Student: The target is the Cutibacterium DNA-binding transcriptional repressor MarR: MQSTPESRGNLGAEAAETDSAQSMSSPGQGTTDTVPALSAEEELIWRSWLAGTHRLASYLNEQLRLDGLDFTQYEILANLSTAPEGRLSMTTLADLVRQDRSCLVQTISRMEVDGLVSRTADPHDRRGVAASITERGQAVVEQATPHHIRAMRRILIDIVDPEDLNAVGRVMQAILTAEI

The starting minibinder is: MEEILEELKREFARLFREGKFGSFEYDPEGRRLKERAREVAREAGKNEEVFLFAIVQVALYLAIKSR

In silico complex, binder last:
């Protein structure tokens, strides 16, 4: 029922599988001679993926902004909150949130202005800087966490069958570990 | 405490490499590990949900980096 092949394959115009084999309307013949074209179904999945992940990210950030955060700021506070003494080096934070150092410095600076974190010398690297969560930062992350969980459930976790959610996890693992 | 945290991170990372991303409710080992993480958070005086969110994120990072 839900697997209606009609998004592409049900139109009496064609079976999607046969379209994917040979009839891709590629503009360049040379490129299609050496690289298989995407099928119509593969293109639909890809475009849906791009749109879906963009919508998911936008929704989560919008919901976190109600608590005065964006997604990266939430991740920073959560990691600091669980760290010993509420403190992590800037190098460690950059790795965890997948930001380059210059982007992280700007993010931390904004959070410092908002009273969510403070910066100190890294006790284990005299040329390094560490960030520490403040009492206000701790209160904010604790207040935001149930809201963030509810948002994740609304946009993804509660609307997808558990087996499909597991499949998404496997897809993400393949992408994250691909050697390209 | 720091040793326990590192062990939790490694255990979550192992489960992630084994493809157990979707729901720990379908895997008894995942359910026990999640509950163990909550217990560690309580013993350390940390908010359980914040702690679980952060430890899973670090574990994902470790699972990817070890490749």

All structures and binding effects here are computed, not measured.

Are Q to P at position 57 and V to K at position 58 tolerated without loss of predicted affinity?

Tutor: No, predicted affinity falls, and no reliable pose emerges. Originally, binder Q57 rests against target E75, and V58 against target L96. Proline may disrupt the binder's third helix, while lysine brings charge to a hydrophobic contact. The starting design remains the current lead.

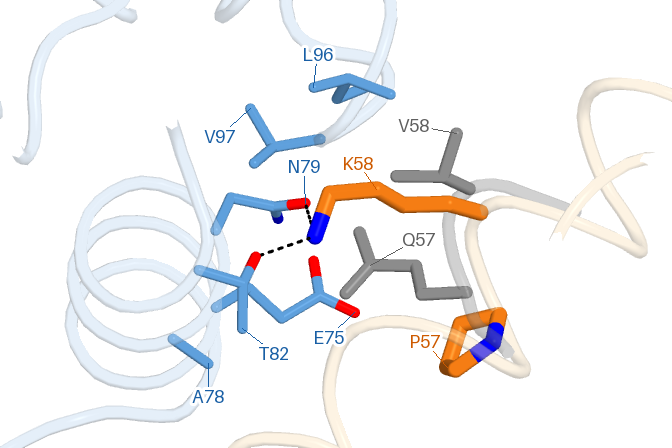
Q to P at 57 and V to K at 58 near target E75 and L96, with old side chains gray, new ones orange and target residues blue. Each close-up shows one of several predicted models, with close polar atoms joined by dashes; the discussion ignores those that don't recur across predictions.

Student: Do F to Y at position 53 and A to G at position 54 improve affinity?

Tutor: Yes, predicted affinity improves, and both carry forward. The ring at 53 keeps target Y74 and H148, trades M152 for A78, and gains packing and a hydrogen bond with E75, plausibly through its hydroxyl. G54 only grazes target A78 and T82, where alanine packed, while binder I55 reaches T82.

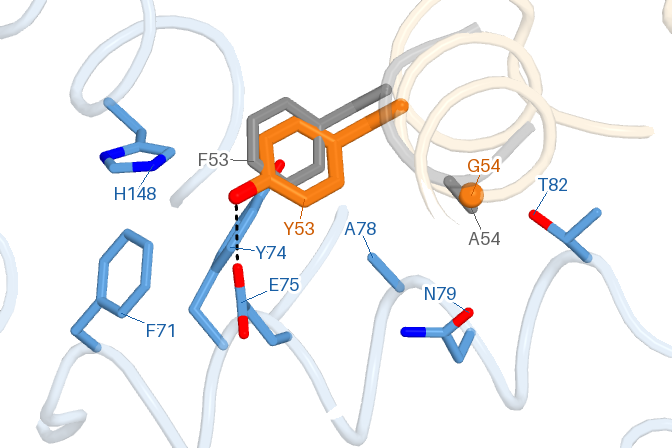
F to Y at 53 and A to G at 54, with target Y74, E75 and A78.

Student: Should we avoid E to A at position 2, E to I at 49 and I to G at 64?

Tutor: Yes, predicted binding drops sharply, leaving the placement uncertain. In the lead, E2 grazes target P84, E49 meets I149 and I64 meets L176. Glycine removes that last hydrophobic contact, but the blame cannot be apportioned.

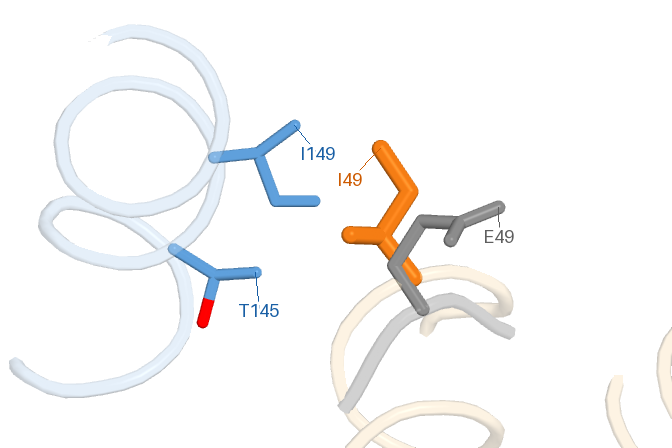
E to I at 49, with target T145 and I149.

Student: Are R to E at position 17 and G to A at 54 tolerated?

Tutor: Yes, predicted affinity barely changes, so the lead stays. Either residue at 17 just brushes target Q173. Alanine regains target A78 and T82, while binder L5 and I55 lose their contacts. This hints that tyrosine mattered more than glycine earlier.

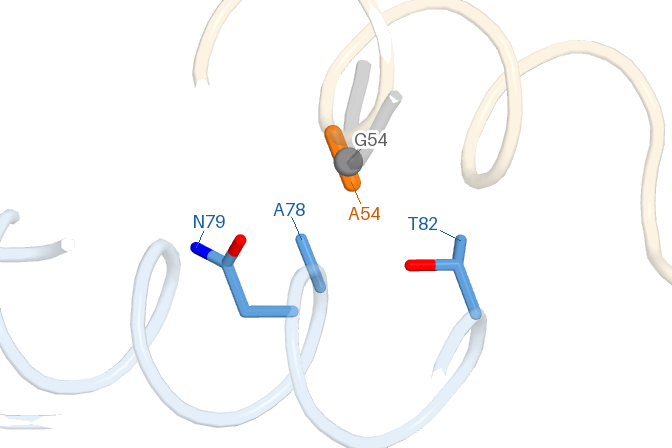
G to A at 54, with target A78 and T82.

Student: Do R to A at position 17 and K to A at 46 beat the current lead?

Tutor: No, predicted affinity is far poorer, without a dependable pose. Binder R17 hardly touches the target, but K46 hydrogen-bonds to the target's S81 backbone, making lysine the likelier loss.

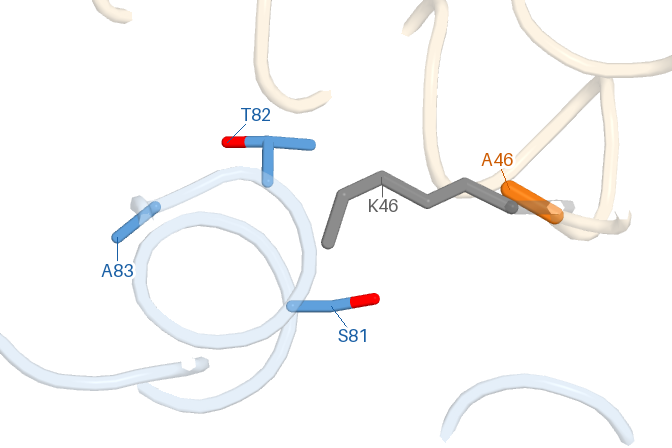
K to A at 46, with target S81 and T82.

Student: Should we avoid L to K at position 5, F to L at 21 and Y to R at 53?

Tutor: Yes, modelled binding plunges and no clear pose forms. The lead's L5 touches target P84, F21 covers G169, and Y53 sits against Y74, E75, A78 and H148. Losing both aromatic rings may cost too much packing.

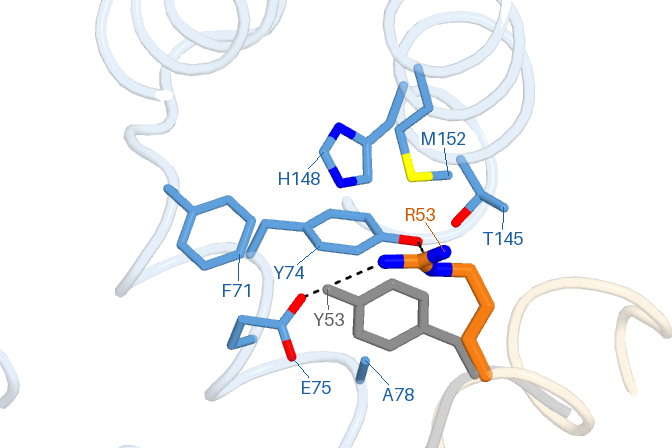
Y to R at 53, with target Y74, E75 and H148.

Student: Are G to V at position 22 and K to N at 46 tolerated?

Tutor: No, predicted affinity declines. Valine packs against target N166, which glycine only skims, but the shorter N46 loses the bond to target S81. Binder L5 and I55 also lose contact. Again, lysine's reach seems useful.

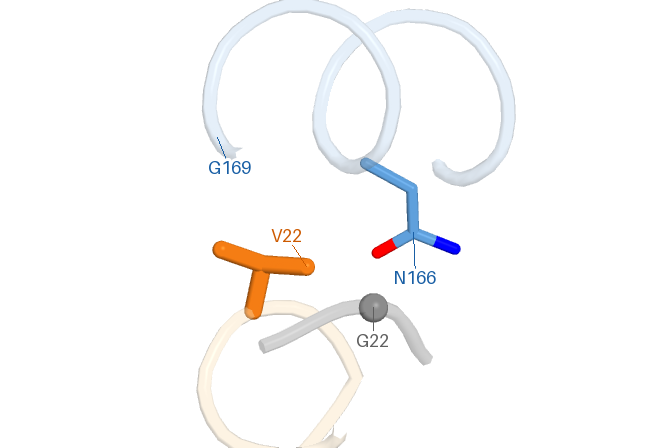
G to V at 22, with target N166 and G169.

Student: Do S to Q at position 23 and F to Y at 51 give better affinity?

Tutor: No, it is predicted to be poorer. Glutamine brushes target N166, where serine has no stable contact, and either ring at 51 meets target T82. Binder E2 gains a contact while L5 and I55 lose theirs, but the cause is unclear.

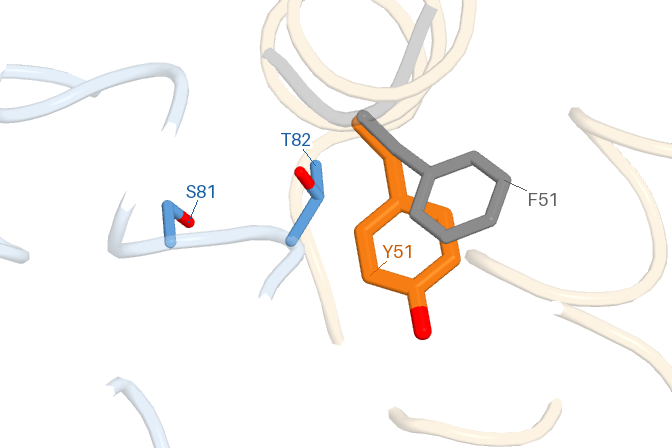
F to Y at 51, with target S81 and T82.

Student: Should we avoid F to S at position 16 and V to W at 50?

Tutor: Yes, computed binding falls steeply, with no trustworthy pose. Binder F16 packs against target Q173 and makes a backbone hydrogen bond with it. V50 nestles among target A78, V141, E142 and T145. Serine removes a ring, and tryptophan probably overfills valine's pocket.

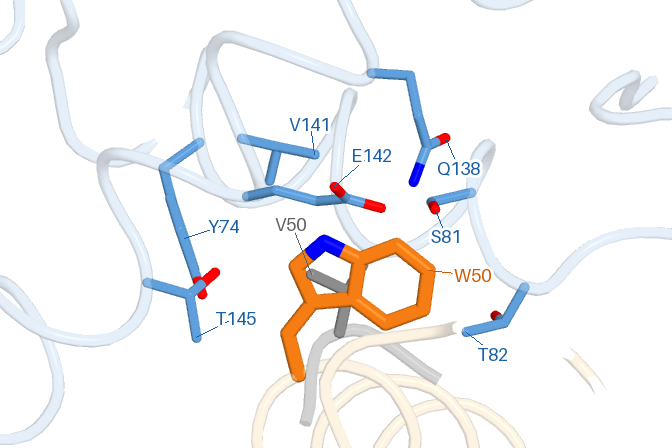
V to W at 50, with target V141, E142 and T145.

Student: Are L to R at position 5, R to E at 17 and Q to N at 57 tolerated?

Tutor: Yes, predicted affinity even improves, making this the current lead. R5 keeps target P84 and adds a hydrogen bond to T82's backbone. E17 gains a backbone hydrogen bond with target Q173. N57 gives up target E75, keeps glutamine's bond to N79, and adds bonds to R98 and L96's backbone, so the shorter amide seems better placed. Binder F16 and V50 gain contacts too.

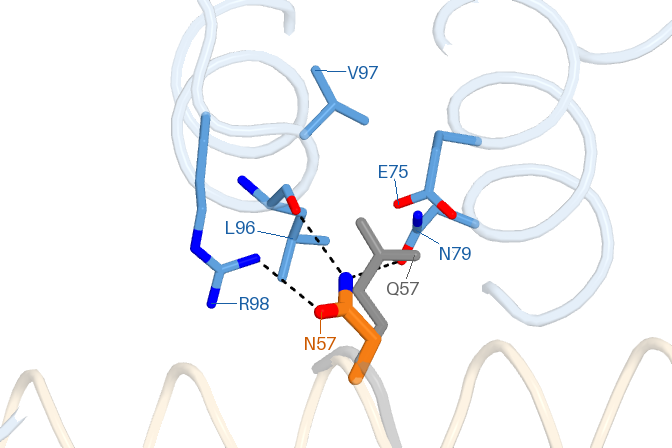
Q to N at 57, with target N79, L96 and R98.

Student: Do F to A at position 16 and N to A at 57 improve on that?

Tutor: No, expected affinity is much poorer, and the pose becomes uncertain. Alanine can replace neither F16's packing against target Q173, L176 and T177 nor the hydrogen bonds of N57's amide.

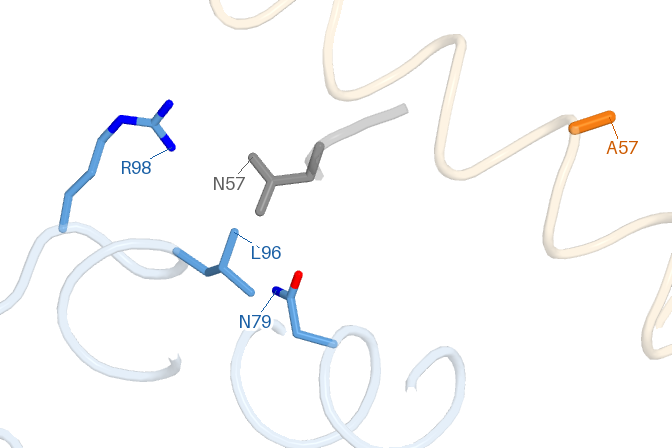
N to A at 57, overlaid on the earlier design's pose, with target N79, L96 and R98.

Student: Should we avoid F to D at position 21 and V to Y at 50?

Tutor: Yes, predicted binding drops heavily, with no convincing placement. Aspartate removes a ring lying across target G169, R170 and Q173, and tyrosine may crowd valine's pocket, as tryptophan might.

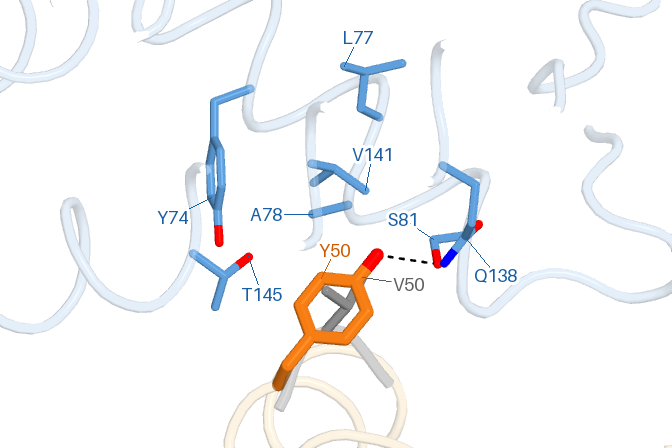
V to Y at 50, with target A78, V141 and T145.

Student: Are E to D at position 49, F to Y at 51 and R to E at 67 tolerated?

Tutor: No, the predicted loss is large. They keep their respective target partners, I149, T82 and T177, yet binder F16, E17 and F21 lose contacts elsewhere. The local contacts do not explain this.

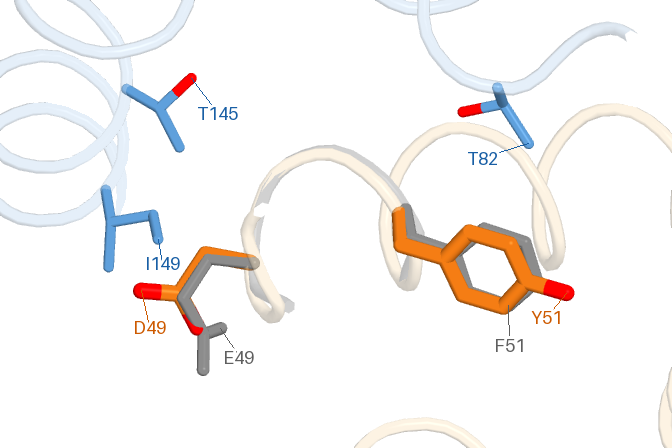
E to D at 49 and F to Y at 51, with target I149 and T82.

Student: Do F to G at position 16 and V to I at 50 raise affinity?

Tutor: No, modelled affinity is far lower. Isoleucine keeps valine's packing but loses the backbone bond with target T82. G16 merely grazes target Q173, and binder E17 and F21 lose their hold there, suggesting that F16 anchors this region.

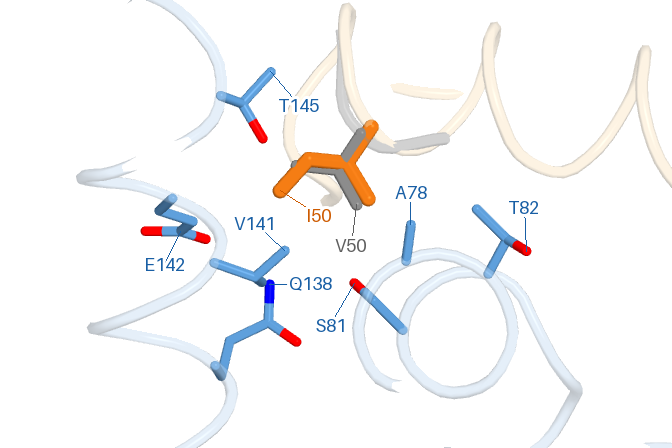
V to I at 50, with target A78, V141 and T145.

Student: Should we avoid R to D at position 5 and I to V at 64?

Tutor: Not necessarily; the prediction is about neutral, and the lead stays. D5 loses target T82 and P84, while V64 still meets L176. Binder Y53 gains a bond to target H148, though E49 and V50 each lose a contact. R5 therefore seems dispensable.

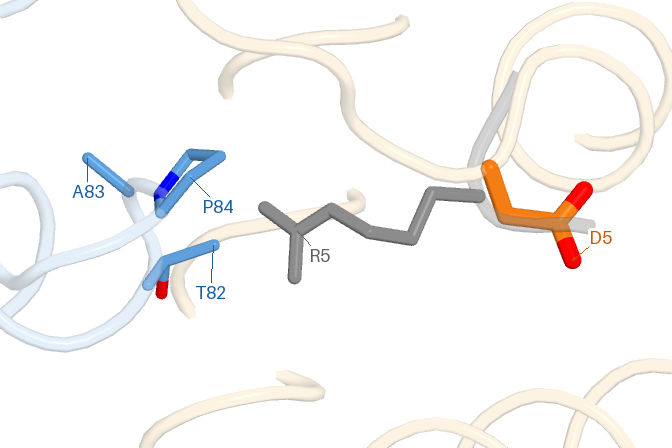
R to D at 5, with target T82 and P84.

Student: Are F to Y at position 51 and I to L at 64 tolerated?

Tutor: Yes, predicted affinity is about unchanged, so neither is adopted. They still meet target T82 and L176 respectively, although binder V50 loses its backbone bond. The earlier losses involving Y51 may thus stem from the accompanying substitutions.

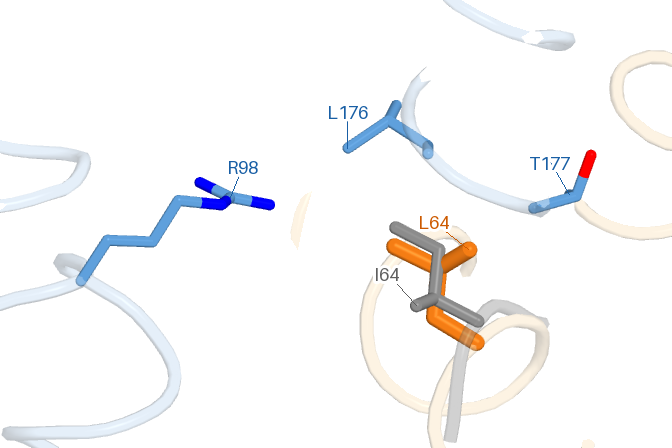
I to L at 64, with target L176 and T177.

Student: Do V to A at position 58 and Y to Q at 61 beat the current lead?

Tutor: Yes, predicted affinity is better, and both are kept. Alanine loosens valine's contact with target L96. Q61 retains tyrosine's packing against target D95 and L96, but hydrogen-bonds to R98 instead of D95. A flexible amide may suit this polar edge, though neither substitution is tested alone.

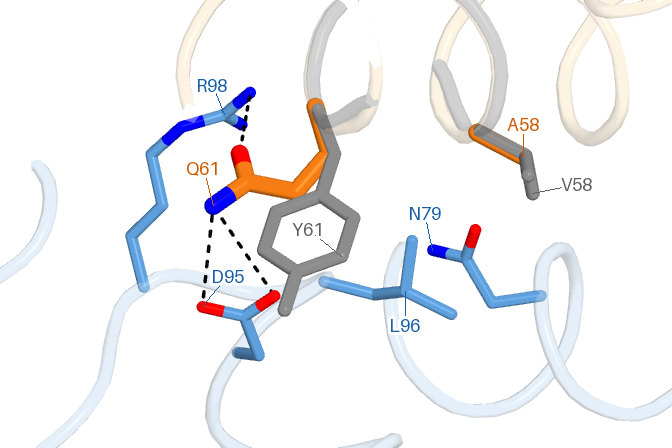
V to A at 58 and Y to Q at 61, with target D95, L96 and R98.

Student: Which design is best overall, and what does this target want?

Tutor: That last one, predicted to bind far better than the start: MEEIREELKREFARLFEEGKFGSFEYDPEGRRLKERAREVAREAGKNEEVFLYGIVNAALQLAIKSR

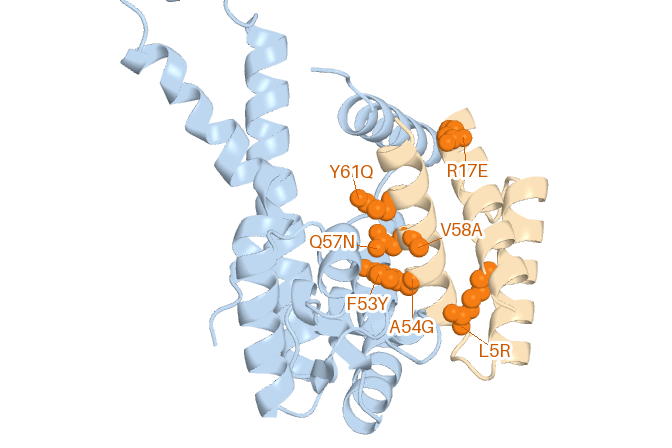
The final complex, with the target pale blue, the binder pale orange and changed side chains as orange spheres.

The predictions favor aromatic rings at binder positions 16 and 21, over the target helix around Q173, and compact valine at 50, between target A78 and T145. They favor tyrosine at 53 for packing and bonding to target E75, lysine at 46 to reach S81's backbone, and amides at 57 and 61 around N79 and R98. Position 64 accepts isoleucine, leucine or valine against target L176, while 5 and 54 look flexible.

Since substitutions come in groups, individual roles remain inferences. Still, the predictions argue against removing the rings at 16 and 21, putting bulky aromatics at 50, shortening K46, or placing proline or alanine at 57.